Nanobody mutants against a Cronobacter glycosyltransferase

Target, a Cronobacter glycosyltransferase (possibly a single domain of it): MALALSQSDAVITHGGLNTVMDAIASATPLLVVPLAFDQPGVAARVEHCGIGQRISRFAGRRTFARKLKTLLGDDRCRARLVAMQRALA

Starting nanobody, numbered sequentially along the chain: QVQLQESGGGLVQAGGSLRLSCAASGNISNAFFIGWYRQAPGKERELVAGIILEAILVYADSVKGRFTISRDNAKNTVYLQMNSLKPEDTAVYYCAVLLPLPGRPSILRLYWGQGTQVTVSS

Folding the sequences together gives this model.
């Protein structure tokens, strides 16, 4: 489920295609919490390409906070997203 | 540096088909984005079709169901199959790929081809 977006925000999502595309269109980093075992390769692609991170829904508060802080401070990730946003505009 | 060369354009009657090819001089399998754009005279360049994150296909509403983007990684080539062509599809078509810069892989650069003309007559 997507949350409201700003330049200082991340999108927290289960990895649905529409939400991922909205995040790219807004150059917003993704934190993907896959549902069950069978989430599609889109979540893996997000992490592999460096525009977001995956996190287990069973991860504790400390792990969640650490990944979110890392993601929000990652200028390289944001630069990749901006480049993708511009290509899609 | 990656160089892109389009081919397959030409003159075709409305309702016809063309297949455009874009040959890349280097490996594009790691591209963050691969796209076909078009630009008609006096108009802004627009995205026609794209492959995002190596897997997600997107199309402009005006071409959905008629155009198909694909690629052949072994040949470093991207294709645009254009069916049911209309006069309003007349444009110069460009391919583009978004790739990490050599030596600075956290920075992405969009590389462009030189374009190929597609003309659809009624």
């Amino acid at each position: 489920m997507a949350l409201a977006l700003s330049q200082s925000d991340a999108v927290i999502t289960h990895g649905g295609l529409n939400t991922v595309m909205d995040a790219i269109a807004s150059a917003t980093p993704l934190l993907v919490v896959p549902l069950a075992f069978d989430q599609p390769g889109v979540a893996a692609r997000v992490e592999h390409c460096g525009i977001g991170q995956r996190i287990s829904r069973f991860a504790g508060r400390r792990t969640f906070a650490r990944k979110l802080k890392t993601l929000l401070g990652d200028d390289r990730c944001r630069a990749r997203l901006v480049a993708m946003q511009r290509a899609l505009a | 540096q990656v160089q892109l060369q389009e081919s397959g354009g030409g003159l075709v009657q409305a309702g016809g088909s063309l297949r455009l090819s874009c040959a890349a001089s280097g490996n594009i399998s790691n591209a963050f984005f691969i796209g076909w754009y078009r630009q008609a005279p006096g108009k802004e360049r627009e995205l026609v079709a794209g492959i995002i994150l190596e897997a997600i296909l997107v199309y402009a509403d005006s071409v959905k169901g008629r155009f198909t983007i694909s690629r052949d990684n072994a040949k470093n080539t991207v294709y645009l199959q254009m069916n049911s062509l209309k006069p309003e599809d007349t444009a110069v078509y460009y391919c583009a790929v978004l790739l990490p810069l050599p030596g600075r892989p956290s920075i992405l650069r969009l590389y462009w081809g030189q374009g190929t003309q597609v003309t659809v007559s009624s």

All structures and shifts in binding here are computed, and none is measured.

1. p.Phe32Tyr + p.Leu53Gly + p.Ser106Asp against the target: predicted to be strongly unfavorable. In the starting design, which remains the reference, CDR1 Phe32 rests on target Cys49, Arg80 and Met84, CDR2 Leu53 on target Cys49, Ile51 and Met84, and CDR3 Ser106 on target Arg76. The mutant cannot be placed reliably. Glycine may leave a nonpolar patch uncovered.

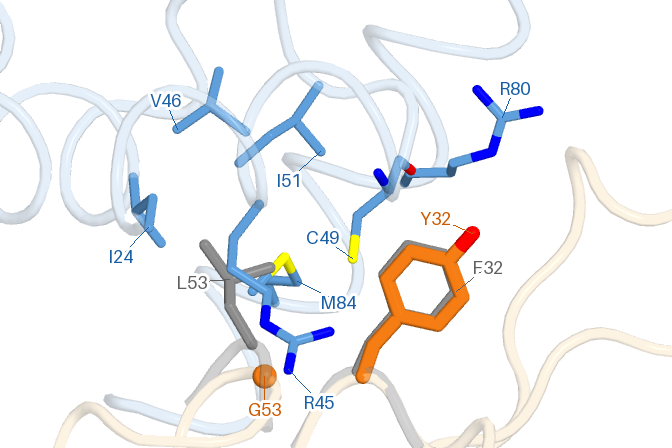
Binder changes p.Phe32Tyr + p.Leu53Gly overlaid on the reference pose, with old side chains gray, new ones orange, and target residues including Cys49, Ile51 and Met84 blue. Dashes in these pictures mark polar contacts in a single prediction; a bond that most other predictions lack is treated as absent in the text.

2. Entry note: the p.Phe32Arg + p.Ile56Phe + p.Leu108Ile mutant is predicted to bind less tightly than the reference. Beforehand, CDR2 Ile56 touches target Leu17 and Met21, and CDR3 Leu108 touches target Arg80 and Ala83. The new contacts are uncertain, but arginine at 32 would bring positive charge close to target Arg80, a plausible cost.

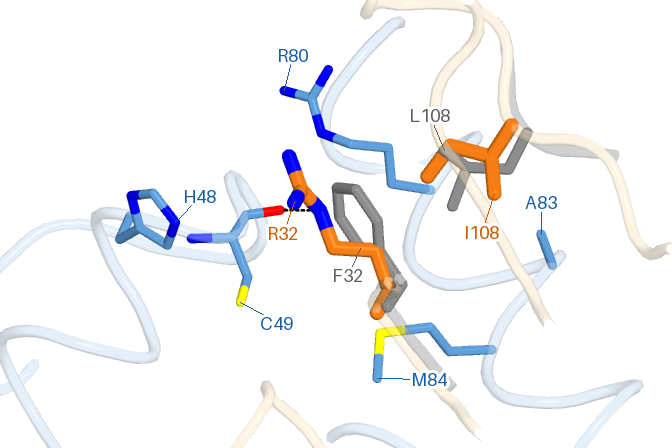
Changes p.Phe32Arg + p.Leu108Ile with target Cys49, Arg80 and Ala83.

3. Versus the reference, p.Glu54Thr + p.Ser106Gly + p.Leu108Val is expected to be the weaker binder. Threonine cannot keep the salt bridge from CDR2 Glu54 to target Arg45, and the smaller CDR3 residues have less reach toward target Arg76, Arg80 and Ala83. Without a dependable pose, either loss is only a possible cause.

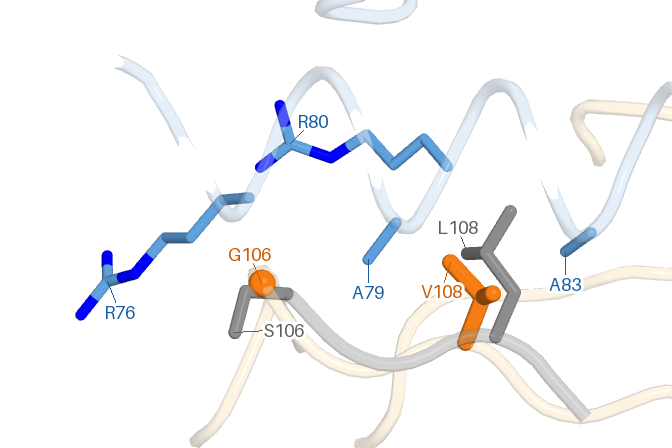
Changes p.Ser106Gly + p.Leu108Val with target Arg76, Arg80 and Ala83.

4. With p.Phe32Arg + p.Leu53Tyr + p.Ser106Ala, the binder is modelled to hold the target far less firmly. No clear binding mode emerges. Both Phe32 and Leu53 cover target Cys49 and Met84 in the reference, and a charge and a bulky phenol may fit poorly against these sulfur-containing side chains.

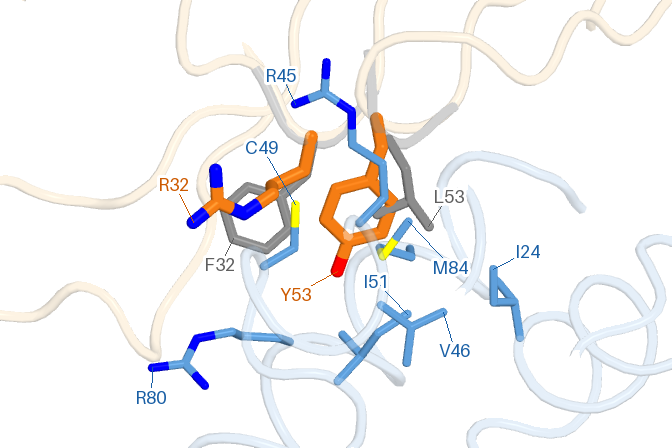
Changes p.Phe32Arg + p.Leu53Tyr overlaid on the reference pose, with target Cys49, Arg80 and Met84.

5. The binder bearing p.Glu54Ile is predicted to outperform the reference. Position 54 gives up its salt bridge to target Arg45 and lies against target His48 and Cys49, while binder Ile52 gains contact with target Ile24 and Met84. The added nonpolar packing apparently outweighs the lost ion pair in this setting. This mutant becomes the reference.

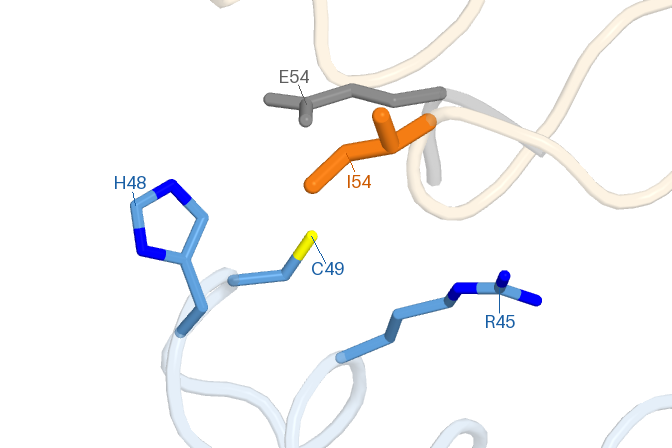
Change p.Glu54Ile with target Arg45, His48 and Cys49.

6. p.Leu98Ile + p.Ser106Gly + p.Leu108Ala against the target: computed as strongly unfavorable. These CDR3 positions line a helical stretch of the target, with binder Leu98 on target Ala83 and Met84. The mutant's placement is unresolved. Moving the branch point at 98 while trimming the other two side chains may loosen the fit along the helix.

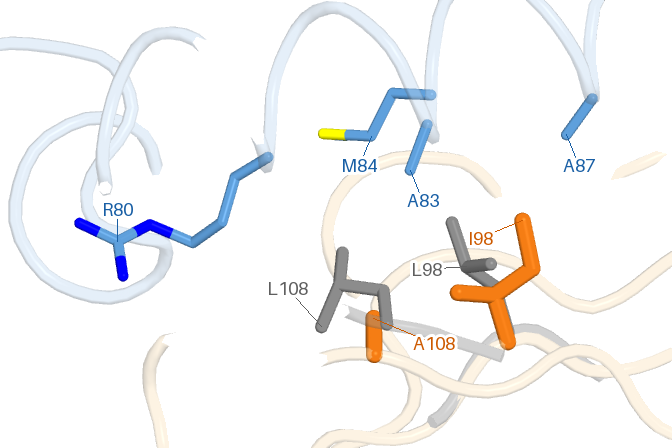
Changes p.Leu98Ile + p.Leu108Ala overlaid on the reference pose, with target Arg80, Ala83 and Met84.

7. Entry note: the p.Leu53Val + p.Ile54Glu + p.Leu108Pro mutant is expected to bind less tightly than the reference. Val53 keeps target Cys49 and Ile51 but loses Ile24 and Met84, two contacts that binder Ile52 also loses. Glu54 hydrogen-bonds to target His48, and Pro108 adds target Ala79. Binder Phe32, Ala55 and Ile56 pick up target Met84, Arg45 and Met21, respectively, yet these gains seem not to repay the lost packing.

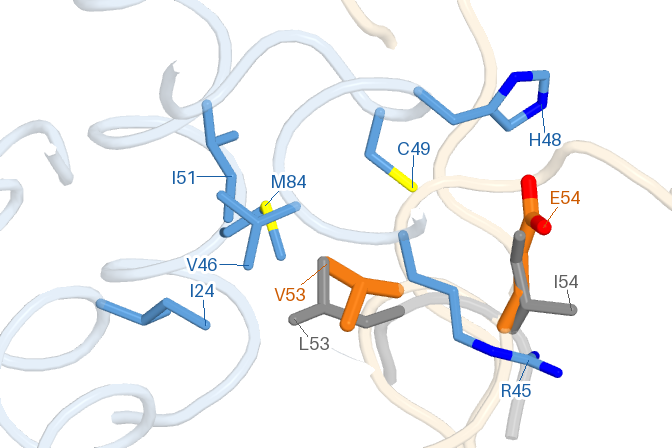
Changes p.Leu53Val + p.Ile54Glu with target Ile24, His48, Cys49 and Met84.

8. Versus the reference, p.Leu98Phe + p.Ser106Lys + p.Leu108Ile is predicted to be much the weaker binder. Only the old contacts offer clues, since the new geometry is uncertain. A ring at 98 may crowd target Ala83 and Met84, and lysine at 106 may be repelled by target Arg76.

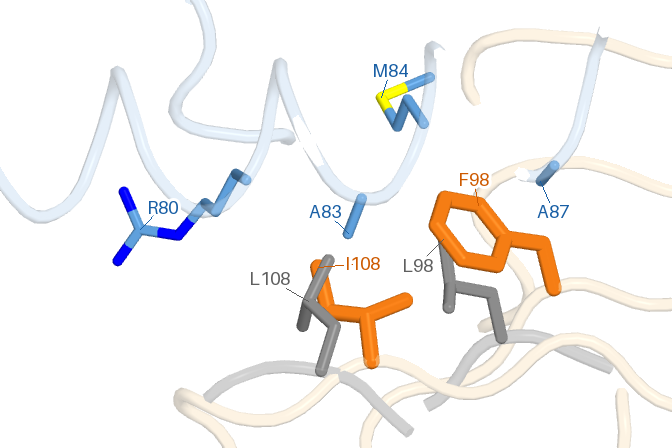
Changes p.Leu98Phe + p.Leu108Ile with target Arg80, Ala83 and Met84.

9. With p.Leu53Glu + p.Ala55Tyr + p.Leu98Phe, the computed hold on the target is far less firm. The reference's Leu53 sits among target Ile24, Cys49, Ile51 and Met84, where burying a carboxylate is probably costly. CDR2 Ala55 only grazes target Arg45. The mutant settles into no trustworthy pose, so the part played by the two new rings is unknown.

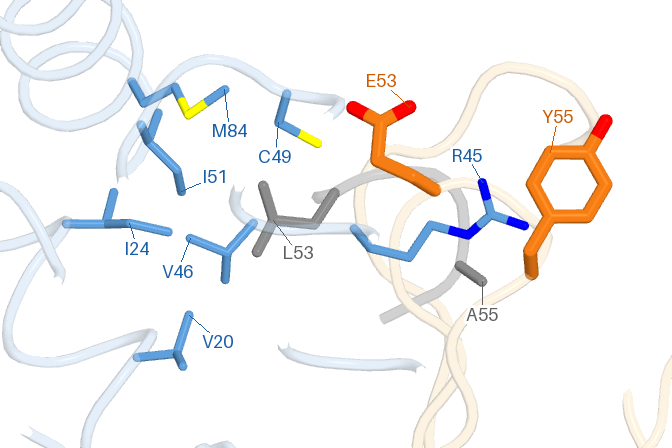
Changes p.Leu53Glu + p.Ala55Tyr with target Ile24, Arg45, Ile51 and Met84.

10. The binder bearing p.Leu98Lys + p.Ser106Phe + p.Leu108Gln is predicted to fall far short of the reference. Its contacts cannot be assigned. The two leucines that cover target Arg80, Ala83 and Met84 give way to charged or polar side chains, which are probably harder to bury against this helix.

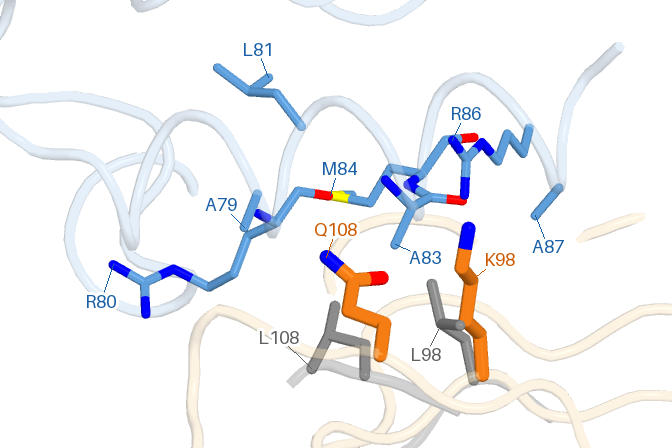
Changes p.Leu98Lys + p.Leu108Gln overlaid on the reference pose, with target Arg80, Ala83 and Met84.

11. p.Phe32Met + p.Leu53Ala + p.Ser106Arg against the target: modelled as unfavorable. Methionine replaces the ring lying on target Cys49 and Arg80, alanine may underfill the space beside target Ile24 and Ile51, and arginine could face target Arg76. With the pose in doubt, these effects remain conjecture.

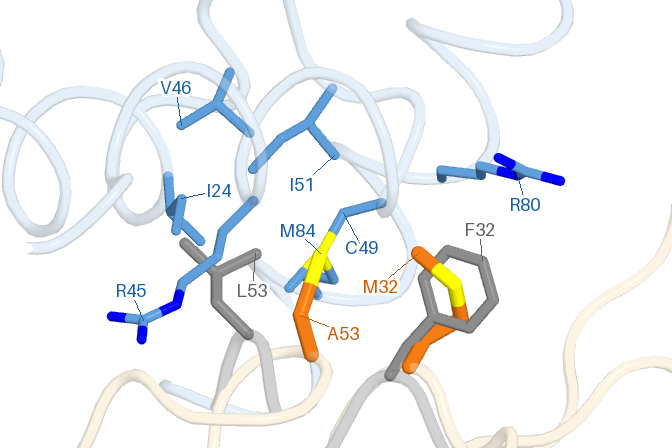
Changes p.Phe32Met + p.Leu53Ala with target Ile24, Cys49 and Arg80.

12. Entry note: the p.Leu53Tyr + p.Ile56Ala + p.Leu108Glu mutant is predicted to bind far less tightly than the reference. No convincing arrangement is found. Tyrosine may be too large for the leucine's site, alanine may no longer reach target Leu17, and glutamate puts charge where leucine lay against target Arg80 and Ala83.

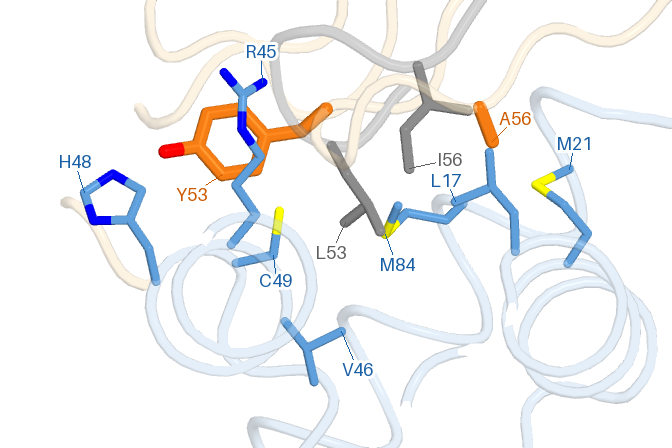
Changes p.Leu53Tyr + p.Ile56Ala with target Leu17, Met21, Cys49 and Met84.

13. Versus the reference, p.Leu53Val is expected to be the weaker binder. The shorter side chain keeps target Cys49 but loses Ile24, Ile51 and Met84. Binder Ile52 also leaves target Ile24 and Met84, Ile54 trades target His48 for Arg45, and Ile56 gains target Val20. Leucine's reach appears to matter in this background.

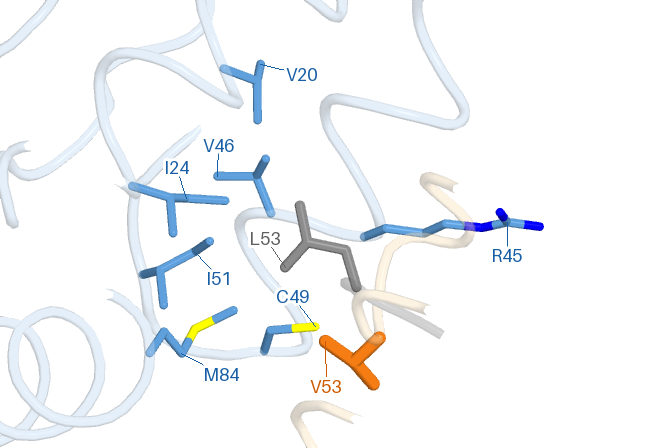
Change p.Leu53Val with target Ile24, Cys49, Ile51 and Met84.

14. With p.Phe32Ala + p.Leu53Val + p.Leu108Pro, the binder is predicted to hold the target far more firmly. Ala32 keeps target Cys49 and Arg80 and adds Met84. Val53 moves to target Arg45 and Val46, and Pro108 trades target Ala83 for Ala79 while keeping Arg80. Binder Ile54 and Ala55 gain target Arg45, and Ile56 gains target Met21, although Ile52 loses target Ile24 and Met84 and Ile54 loses target His48. Val53 and Pro108 also occur in mutant 7, so removing the ring at 32 may let the loops settle in a way that suits them, but Ala32 is never tested alone. All three changes enter the reference.

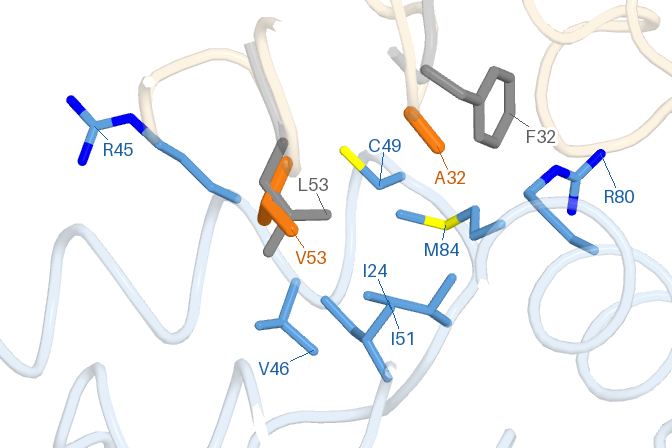
Changes p.Phe32Ala + p.Leu53Val with target Arg45, Val46, Cys49 and Met84.

15. The binder bearing p.Phe33Ile + p.Ile54Glu + p.Ser106Gly is computed to outperform the reference. CDR1 position 33 keeps target Leu88 and exchanges Ala87 for Met84. Glu54 still lies against target Arg45 and Cys49 and adds a hydrogen bond to target His48, whose backbone now bonds to binder Asn30. Position 106 has no lasting contact before or after. Binder Ala32 loses target Cys49, and framework Leu47 loses target Leu88. The hydrogen bonds or the repacking at 33 could explain the gain. This mutant becomes the reference.

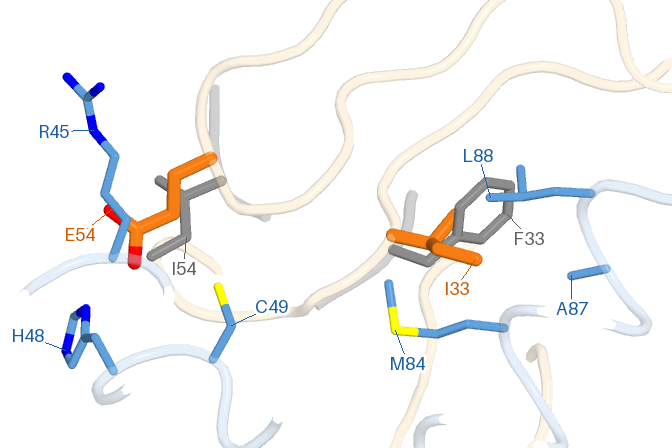
Changes p.Phe33Ile + p.Ile54Glu with target Arg45, His48, Met84 and Leu88.

16. p.Ile52Met + p.Pro102Leu + p.Pro105Trp against the target: predicted to be strongly unfavorable. In the reference, CDR2 Ile52 meets target Met21 and Leu88, CDR3 Pro102 meets target Cys49, Gly50 and Arg80, and Pro105 just brushes target Arg76. The mutant's orientation is unclear. Losing two prolines may disturb the shape of CDR3, and flexible methionine may fit less snugly.

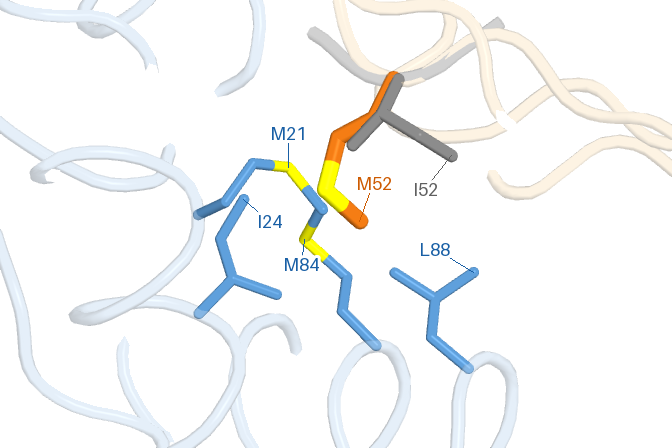
Change p.Ile52Met overlaid on the reference pose, with target Met21, Ile24, Met84 and Leu88.

The best design is mutant 15, which has a confidently modelled interface and is predicted to bind far better than the start. Position 54 is back to glutamate, leaving p.Phe32Ala + p.Phe33Ile + p.Leu53Val + p.Ser106Gly + p.Leu108Pro as the net changes.

Final sequence: QVQLQESGGGLVQAGGSLRLSCAASGNISNAAIIGWYRQAPGKERELVAGIIVEAILVYADSVKGRFTISRDNAKNTVYLQMNSLKPEDTAVYYCAVLLPLPGRPGIPRLYWGQGTQVTVSS

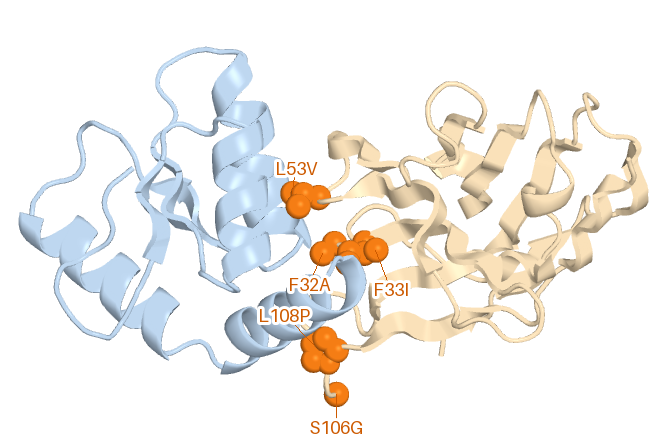
The whole final complex, with the target pale blue, the binder pale orange, and side chains that differ from the start as orange spheres.

The predictions favor compact nonpolar side chains against this target's helices. Binder Ala32, Ile33 and Leu98 gather around target Met84, Ile52 and Ile56 cover target Met21 and its neighbors, and Val53 meets target Arg45, Val46 and Cys49. Binder Pro102 and Pro108 both lie against target Arg80. Size preferences appear coupled: with Phe32 present, leucine beats valine at 53, yet Ala32, Val53 and Pro108 together do far better.

Hydrogen bonds complete the modelled interface. They join binder Asn30 and Glu54 to target His48, framework Tyr37 to the backbone of target Ala87, and the CDR3 backbone to target Arg76 and Arg80. Position 54 can take isoleucine or glutamate depending on its surroundings, and a salt bridge to target Arg45 seems dispensable.

The predictions disfavor mutants with arginine at 32, with glycine, alanine, tyrosine or glutamate at 53, or with polar residues at 108. They also disfavor those that replace Ile52, Ile56, Leu98, Pro102 or Pro105. Each of these cautions comes from combined changes, so none is pinned on a single residue.